# Fitting an antibody to a CENP-V/GFA domain

How can an antibody grip a surface where greasy strand residues lie beside loops full of opposing charges? It must cover the first without leaving the second stripped of water and unpaired. The target here is a CENP-V/GFA domain-containing protein from Pseudomonas, and the binder is an antibody Fv.

Target: MLKGSCLCGAVTYEVDTSLEKAIHCHCSMCRKAHGAAFATYTTVSKKSFRFTTGEADVAAYRSSPEVVRTFCRRCGSNLQFLRDGRDTLGLALGSLDSALGALPVDEIFTEAQPSWYQAPVRHG

Starting design: VH: QVQLVQSGAEVKKPGSSVKVSCKASGYTFTDYSISWVRQAPGQGLEYLGIIHPELGNTNYNEKFKGRVTITADKSTSTAYMELSSLRSEDTAVYYCAREGTPPLKVVEDNDVWGQGTMVTVSS VL: DVVMTQSPLSLPVTLGQPASISCRSSQSLKDDLFGDPLYWFQQRPGQSPRRLIYEASKRDSGVPDRFSGSGSGTDFTLKISRVEAEDVGVYYCMQDLYGHKTFGQGTKLEIK

The predicted pose of the binder on its target:
């Protein structure tokens, strides 16, 4: 059982499945929604996800004909990336409180990276 | 019953425009997207675009280069597709379809299609 | 644009026998966040299309279990385990990767 929350703690949730990978999305809408070089998601079955507290504080924004983005109305933390007609959701992975081991990472829409973005150099 | 009813057949001259209506009933119109698909005689299906009526968000097939406009009237639960600068190759049956189960529902709904509207473009 | 190529384009089948329709995409349909956005539609003679399969392999409500979808990435298959007279029509695959929907050419299934 994995647990997560928004920044202010008003919204909490549980995920009853293991997580397989992280996905960095560099598209312009994800960058704007998260105020970042990319958004980081993981795929979660809708049936395995539930809000545990504060669901009334969850707001939704339909950012395209087929996409809804949820966030805490109190603090702005992004929570879910949803597409109409799908059995899964994209969980905003930065909202997860439970510890994880390292996940494999995939990147999508790398052609939409902003002009100022440069991947960090890692030190061994 | 969930139903989409389209306007009747039209005969148009090249260079003109056509506007096809799609009236929805039996469900909450603003909860689901409406997409438009056409089929030329003896040919396959071709996607035109989609609208979500809640905010009027649209997305279009680039092939049509701004010739297609999709709108929705929430007060009448009716979607519209307008195709301008008509050519003979635009002769087709035009369908509307409800799709995209709202993200808060866990169980996927079936698609629902209108009966189709024949648009004939001839000189 | 993602091009969807079906084979065969014409499929005469004896009643009670299996049928198989192939659909290949010009690029991978693997969706990193969601299931493969590959769909199968049936259009009976004189009728509007209807969806049979969503996300490559999931049957819509009311679709008989003799219909099955399989495949991933670029190669997808619709199978009918035992063709019935009501299955006559044209079958289309469609991809919906990132909302830019494109259909295959269609496969006309006929009873011989």
């Amino acid at each position: 059982m994995l647990k997560g929350s928004c920044l202010c703690g008003a919204v909490t949730y549980e995920v009853d499945t293991s997580l397989e990978k992280a996905i960095h999305c560099h598209c312009s809408m994800c960058r704007k929604a998260h105020g970042a070089a990319f958004a980081t998601y993981t795929t979660v079955s809708k049936k395995s996800f539930r809000f545990t507290t504060g669901e009334a504080d969850v707001a939704a924004y339909r950012s395209s004909p087929e996409v809804v983005r949820t966030f805490c109305r109190r603090c702005g933390s992004n929570l879910q990336f949803l597409r109409d007609g799908r059995d899964t959701l994209g969980l905003a992975l930065g909202s997860l409180d439970s510890a994880l081991g390292a996940l494999p990472v995939d990147e999508i829409f790398t052609e939409a990276q902003p002009s100022w973005y440069q991947a960090p150099v890692r030190h061994g | 019953q969930v139903q989409l009813v389209q306007s009747g057949a039209e005969v148009k001259k090249p260079g003109s425009s056509v506007k096809v209506s799609c009236k929805a009933s039996g469900y909450t119109f603003t909860d689901y997207s409406i997409s438009w698909v056409r089929q030329a005689p003896g040919q396959g299906l071709e996607y035109l675009g989609i609208i979500h009526p809640e905010l009027g968000n649209t997305n279009y097939n680039e092939k049509f280069k701004g010739r297609v406009t999709i709108t929705a009237d929430k007060s009448t639960s009716t979607a519209y597709m307008e195709l301008s600068s008509l050519r003979s190759e635009d002769t087709a049956v035009y369908y509307c379809a409800r799709e995209g189960t709202p993200p808060l529902k866990v169980v996927e709904d079936n698609d629902v299609w209108g009966q189709g509207t024949m648009v004939t473009v001839s000189s | 644009d993602v091009v969807m190529t079906q084979s065969p384009l014409s499929l005469p089948v004896t009643l009670g026998q299996p049928a198989s329709i192939s659909c290949r995409s010009s690029q991978s349909l693997k969706d990193d966040l969601f299931g493969d956005p590959l769909y199968w539609f049936q259009q009976r003679p004189g009728q509007s299309p209807r969806r049979l399969i969503y996300e490559a392999s999931k049957r819509d409500s009311g679709v008989p279990d003799r219909f099955s979808g399989s495949g991933s990435g670029t190669d997808f298959t619709l199978k009918i385990s035992r063709v019935e007279a009501e299955d006559v029509g044209v079958y289309y695959c469609m991809q919906d990767l990132y909302g830019h929907k494109t259909f295959g050419q269609g496969t006309k299934l006929e009873i011989k």

All structures and effects are computational: a prediction, not an assay, decides each answer. Numbering runs sequentially along each chain. Every step mutates the incumbent, the best design so far.

## CDR-H2 and the CDR3 loops

Step 1. Is the effect of heavy-chain p.Asn57His with light-chain p.Asp96Lys on affinity positive, negative, or null?

Prediction: Strongly negative. Heavy-chain Asn57 rests against target Ser64 and Pro65, where a rigid ring may fit poorly. Light-chain Asp96 lies near target Glu66, so lysine could in principle relieve repulsion, but the variant has no reliable pose to show either effect.

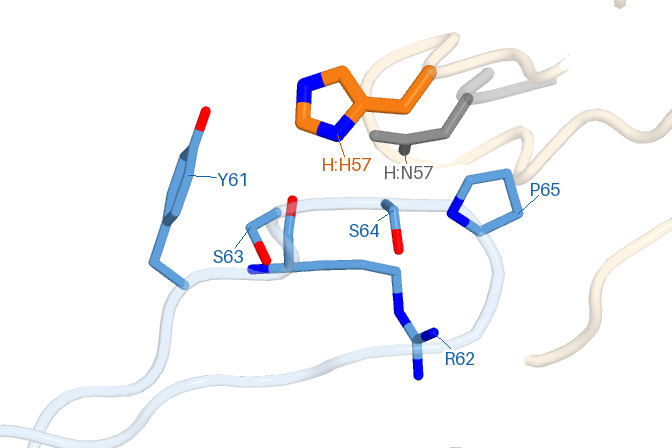
Heavy-chain p.Asn57His, with the old side chain gray and the new one orange, near target Ser64 and Pro65 in blue. Dashes in these pictures mark polar contacts in a single prediction; only those that persist from model to model count as bonds in the text.

Step 2. How do heavy-chain p.His52Gln and p.Pro103Asp alter the interaction?

Prediction: It is greatly diminished. Heavy-chain His52 hydrogen-bonds to target Arg62, while heavy-chain Pro103 sits on target Val68 and Leu82. The new arrangement is uncertain, but a charge against those nonpolar residues is plausibly costly.

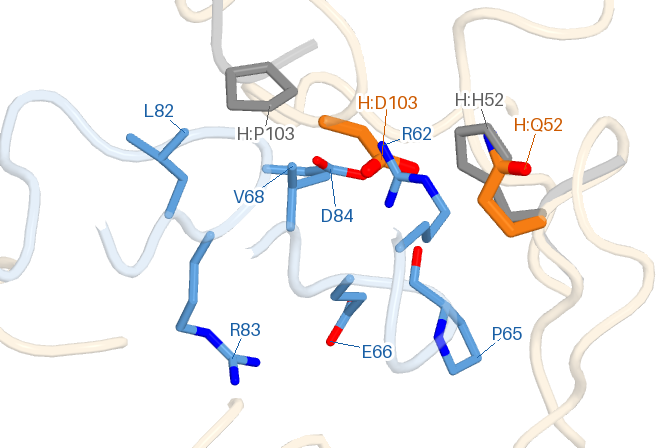
Heavy-chain p.Pro103Asp and p.His52Gln, laid onto the earlier pose, near target Arg62, Val68 and Leu82.

## Around CDR-L1 and the hydrophobic strands

Step 3. Is heavy-chain p.Val106Thr with light-chain p.Leu33Tyr an upgrade over the incumbent?

Prediction: No, it's a steep downgrade. Light-chain Leu33 nestles among target Ile23, Tyr41 and Phe81, where tyrosine may be too bulky. Heavy-chain Val106 leans on target Lys47, and threonine makes that position more polar. Neither replacement can be placed with confidence.

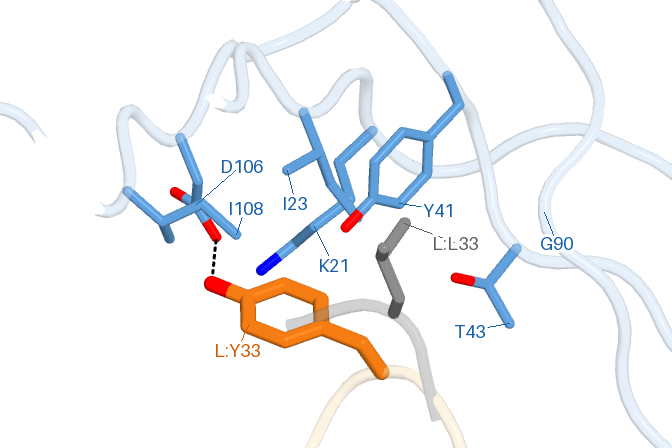
Light-chain p.Leu33Tyr near target Ile23, Tyr41 and Thr43.

Step 4. With heavy-chain p.Thr101Asn and light-chain p.Leu33Asp and p.Phe34Tyr, would binding suffer?

Prediction: Yes, severely. Heavy-chain Thr101 bonds to target Gly85 through its backbone, whereas light-chain Leu33 and Phe34 both cover target Phe81. Adding a charge and a hydroxyl to this greasy pair probably hinders burial, though no dependable pose emerges.

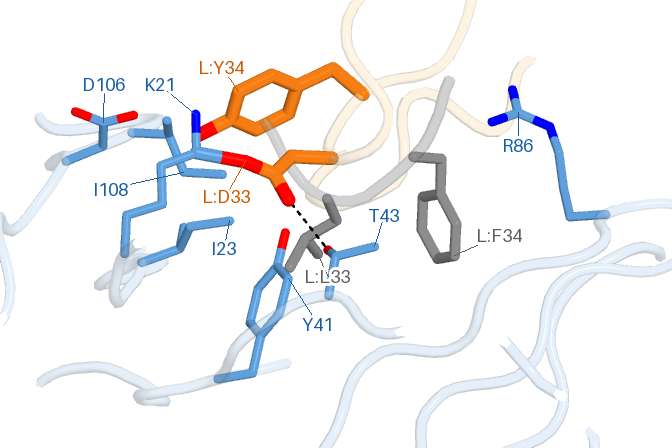
Light-chain p.Phe34Tyr and p.Leu33Asp near target Ile23, Tyr41 and Arg86.

Step 5. Is the effect of heavy-chain p.Thr58Gln with light-chain p.Phe34Met positive, negative, or null?

Prediction: Negative. Heavy-chain Thr58 only grazes target Pro65, but light-chain Phe34 spreads across target Phe81, Arg83, Arg86, Thr88 and Leu89. Flexible methionine may be a poor substitute for that flat ring, although its placement is unresolved.

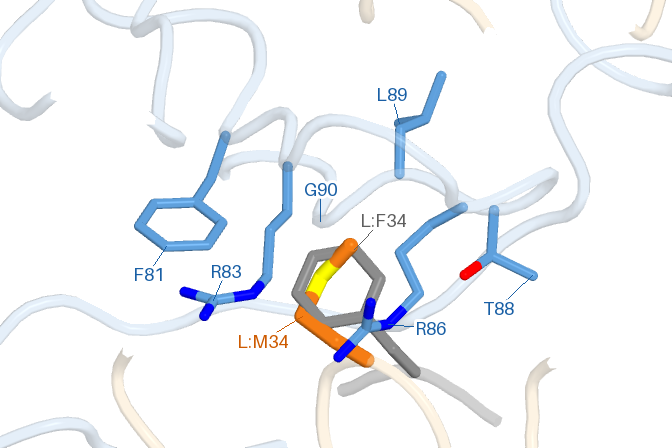
Light-chain p.Phe34Met near target Phe81, Arg83 and Arg86.

Step 6. How do heavy-chain p.His52Asp and p.Asn57Gln with light-chain p.Asp32His change the interaction?

Prediction: It is sharply diminished. The mutations remove the heavy-chain histidine that bonds to target Arg62 and the light-chain acid that pairs with target Lys21, and lengthen the amide beside target Pro65. Without a trustworthy pose, blame cannot be divided.

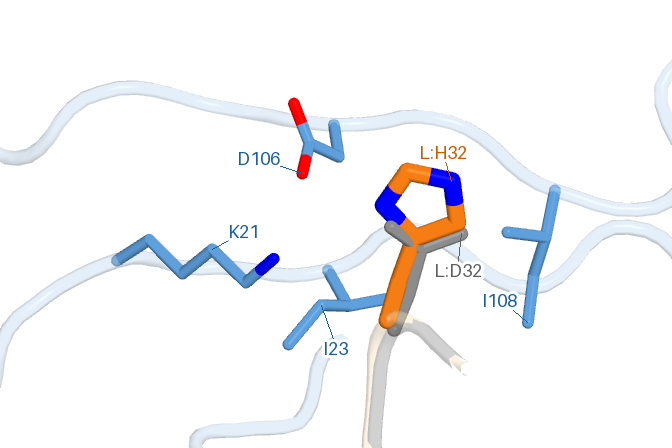
Light-chain p.Asp32His near target Lys21 and Asp106.

Step 7. Are light-chain p.Leu33Phe and p.Glu55Tyr an upgrade?

Prediction: No, they are a large downgrade. Light-chain Glu55, in CDR-L2, forms a salt bridge with target Arg86 that tyrosine cannot reproduce. A ring replacing light-chain Leu33 may also crowd the target's strands, but the modelled complex is too uncertain to tell.

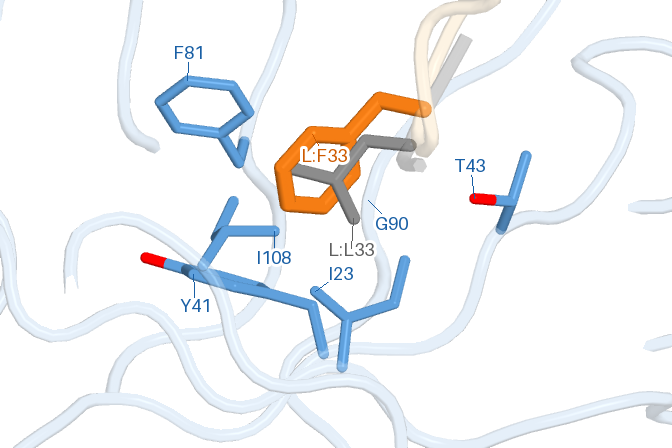
Light-chain p.Leu33Phe near target Ile23, Tyr41 and Phe81.

Step 8. Would binding suffer from heavy-chain p.Ile50Asn with light-chain p.Asp32Glu?

Prediction: Yes, it would. Heavy-chain Ile50 offers nonpolar surface to target Pro65 and Glu66, which asparagine would reduce. The light-chain mutation keeps the charge that meets target Lys21 but extends its reach. No convincing pose results, and the starting design remains the incumbent.

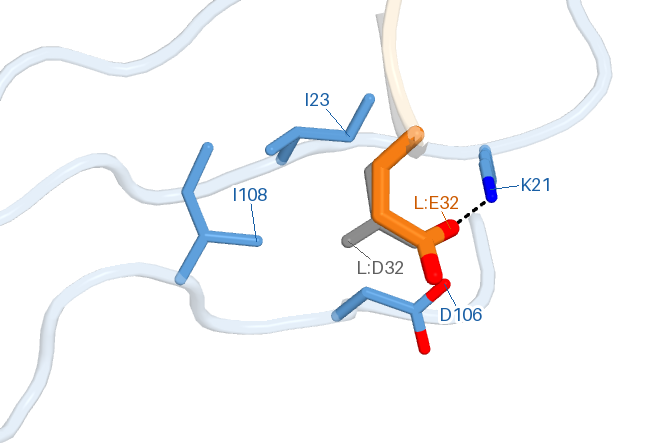
Light-chain p.Asp32Glu near target Lys21, Ile23 and Asp106.

## CDR-H3, CDR-H2 and the target's charged loops

Step 9. Is the effect of heavy-chain p.Thr101Ser and p.Glu108Tyr positive, negative, or null?

Prediction: Positive, and both mutations are kept. Heavy-chain Glu108 merely rests on target Gly85. Tyrosine extends across target Gly85, Arg86 and Asp87, hydrogen-bonding to that loop's backbone and to the Asp87 side chain. Heavy-chain Leu104 also gains contact with target Leu82. These gains plausibly outweigh the backbone bond to target Gly85 that heavy-chain Ser101 lacks in this model.

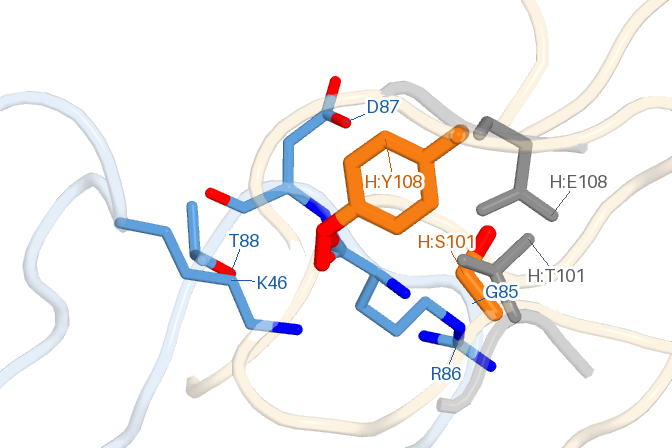
Heavy-chain p.Glu108Tyr and p.Thr101Ser near target Gly85, Arg86 and Asp87.

Step 10. What do heavy-chain p.Glu54Asn and p.Asn57Phe with light-chain p.Tyr98Met do to the interaction?

Prediction: They diminish it greatly. The heavy chain loses the charge pairing with target Arg62 and acquires bulk where it met target Ser64 and Pro65. The light chain gives up a ring lying against target Phe109. Any of these could matter, and the new geometry is unclear.

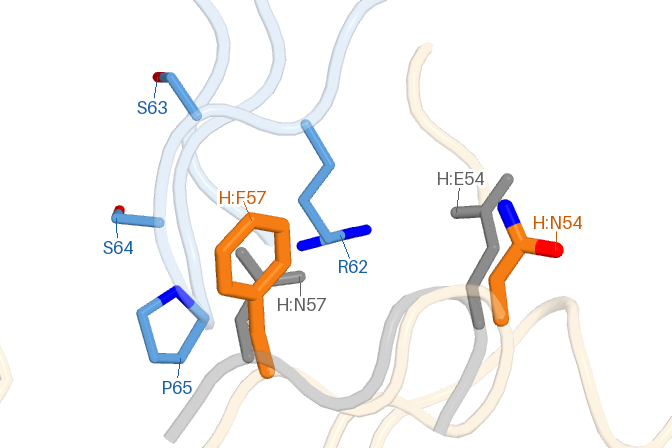
Heavy-chain p.Asn57Phe and p.Glu54Asn near target Arg62, Ser64 and Pro65.

Step 11. Is heavy-chain p.Pro103Ala with light-chain p.Tyr54Thr an upgrade?

Prediction: Yes, a large one, and both enter the incumbent. Heavy-chain Ala103 retains proline's contacts with target Lys46, Val68 and Leu82, adds packing against target Arg83 and Asp84, and makes a backbone hydrogen bond to that aspartate. Unlike proline, alanine has a backbone NH to donate, which may explain the gain. Neighbouring heavy-chain Leu104 shifts from target Leu82 to Val68. The light-chain framework position only brushes the target before and after, though its contribution is not isolated.

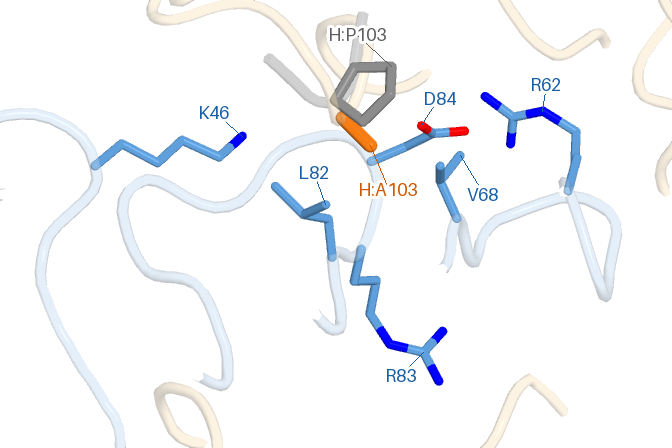
Heavy-chain p.Pro103Ala near target Val68, Leu82 and Asp84.

Step 12. If heavy-chain p.Ile50Val, p.Leu55Glu and p.Ala103Asp were made, would binding suffer?

Prediction: Yes, badly. Both new acids form salt bridges with target Arg62, but heavy-chain Glu54 loses its own. Heavy-chain Asp103 abandons alanine's packing and sits near the like charge of target Asp84, while the smaller heavy-chain Val50 no longer reaches target Glu66. The new ion pairs apparently cannot repay these losses.

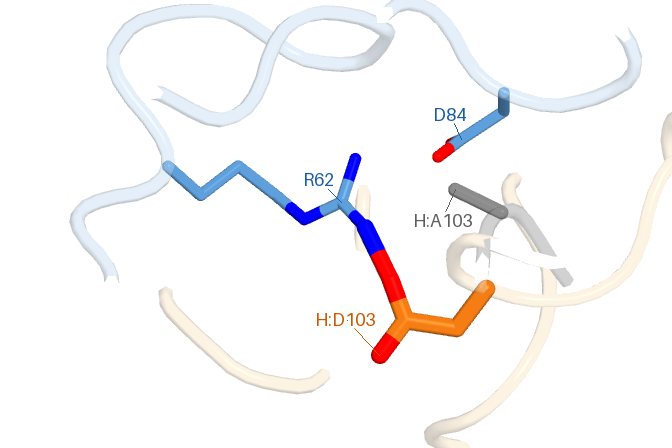
Heavy-chain p.Ala103Asp near target Arg62 and Asp84, with the old binder laid onto the new pose.

Step 13. Is the effect of heavy-chain p.Glu54Asp, p.Pro102Gly and p.Lys105Arg positive, negative, or null?

Prediction: Strongly negative. The shorter heavy-chain Asp54 loses the salt bridge to target Arg62, whereas heavy-chain Arg105 preserves the backbone bond to target Lys46. Glycine, like the proline it replaces, hardly meets the target, but may loosen CDR-H3. Elsewhere, light-chain Gly35 loses its backbone bond to target Arg86.

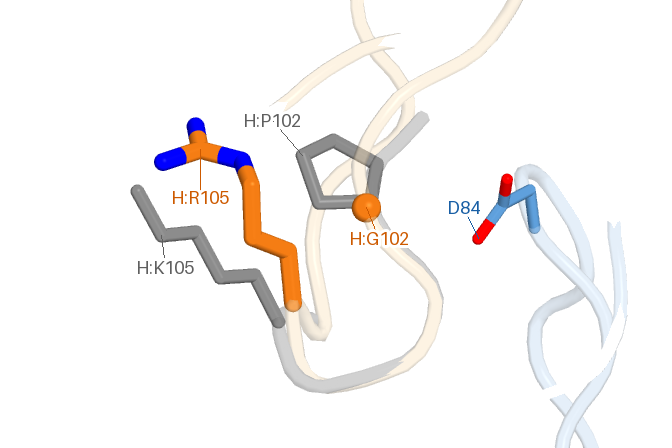
Heavy-chain p.Lys105Arg and p.Pro102Gly near target Asp84.

## The heavy-chain loops and the light-chain edge

Step 14. How do heavy-chain p.Ala103Val and light-chain p.Asp32Tyr and p.Gly99Asn alter the interaction?

Prediction: It is diminished. Heavy-chain Val103 still meets target Val68 and Leu82 but loses target Arg83 and Asp84. Backbone bonds from heavy-chain Ser101 and Lys105 disappear too, suggesting that branching displaces the loop. Light-chain Tyr32 trades the salt bridge with target Lys21 for packing against target Asp106 and a backbone bond to target Thr43. Light-chain Asn99 remains peripheral.

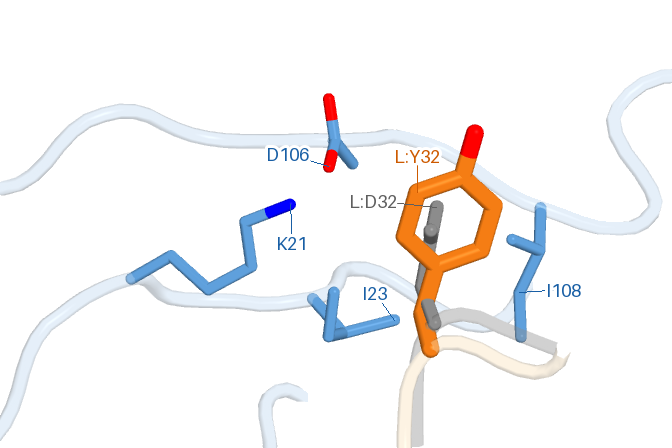
Light-chain p.Asp32Tyr near target Lys21, Ile23, Asp106 and Ile108.

Step 15. Are heavy-chain p.Asn57Ser and p.Ala103Ile with light-chain p.Asp96Tyr an upgrade?

Prediction: No, they are a major downgrade. Isoleucine may overfill alanine's niche, and serine may fall short of the target Arg62 backbone, to which heavy-chain Asn57 now bonds. Removing the light-chain acid near target Glu66 does not rescue the combination, whose pose is unreliable.

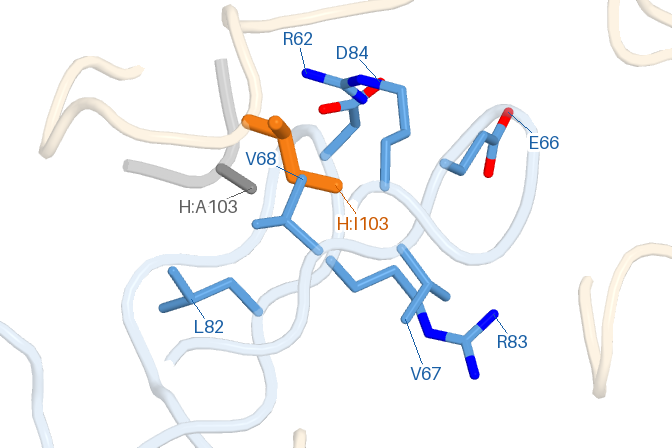
Heavy-chain p.Ala103Ile near target Val68, Leu82 and Asp84.

Step 16. With heavy-chain p.Asn57Gln and p.Gly100Ser and light-chain p.Asp32Tyr, would binding suffer?

Prediction: No, it would improve, and all three are kept. Heavy-chain Gln57 retains asparagine's contacts and adds packing against target Arg62. Heavy-chain Ser100 reaches target Asp84, where glycine only skimmed target Gly85. Light-chain Tyr32 gives up the salt bridge to target Lys21 but replaces repulsion from target Asp106 with packing. The glutamine and tyrosine also appear in losing combinations, so accompanying mutations evidently matter, and none earns sole credit.

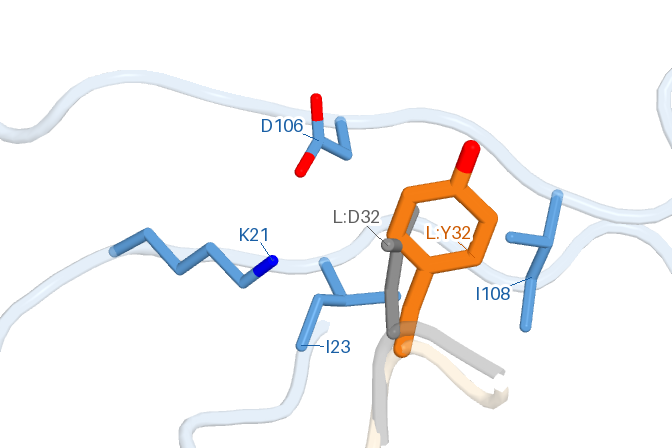
Light-chain p.Asp32Tyr beside target Lys21, Ile23, Asp106 and Ile108.

## The whole interface

Which design comes out best?

The incumbent after step 16 has a confidently modelled interface and is predicted to bind far better than the start. It carries heavy-chain p.Asn57Gln, p.Gly100Ser, p.Thr101Ser, p.Pro103Ala and p.Glu108Tyr, plus light-chain p.Asp32Tyr and p.Tyr54Thr.

Final design: VH: QVQLVQSGAEVKKPGSSVKVSCKASGYTFTDYSISWVRQAPGQGLEYLGIIHPELGQTNYNEKFKGRVTITADKSTSTAYMELSSLRSEDTAVYYCARESSPALKVVYDNDVWGQGTMVTVSS VL: DVVMTQSPLSLPVTLGQPASISCRSSQSLKDYLFGDPLYWFQQRPGQSPRRLITEASKRDSGVPDRFSGSGSGTDFTLKISRVEAEDVGVYYCMQDLYGHKTFGQGTKLEIK

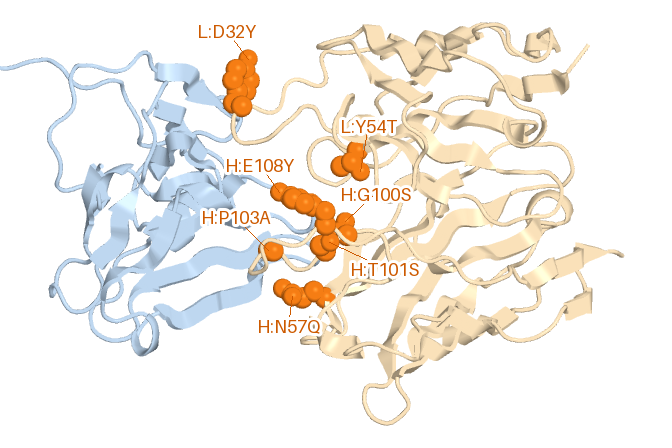
The final complex, with the target pale blue, the binder pale orange and side chains that differ from the start as orange spheres.

What does this target want from a binder?

Because the mutations come in groups, each preference is an inference. In the heavy chain, the predictions favor small, nonpolar Ala103 against target Val68 and Leu82, its backbone free to bond with target Asp84. They also favor heavy-chain Tyr108 along target Arg86 and Asp87, and heavy-chain Ile50, His52 and Gln57 around target Arg62 and Pro65.

They favor aliphatic light-chain Leu33 and aromatic light-chain Phe34 on the hydrophobic strands, with room for light-chain Tyr32 alongside. Light-chain Glu55, Lys58 and Lys101 supply opposite charges to target Arg86, Asp87 and Glu66, respectively.

The predictions disfavor acidic or branched residues at heavy-chain 103, rings at heavy-chain 57, rings or an acid at light-chain 33, and salt bridges bought at the expense of close packing and backbone hydrogen bonds.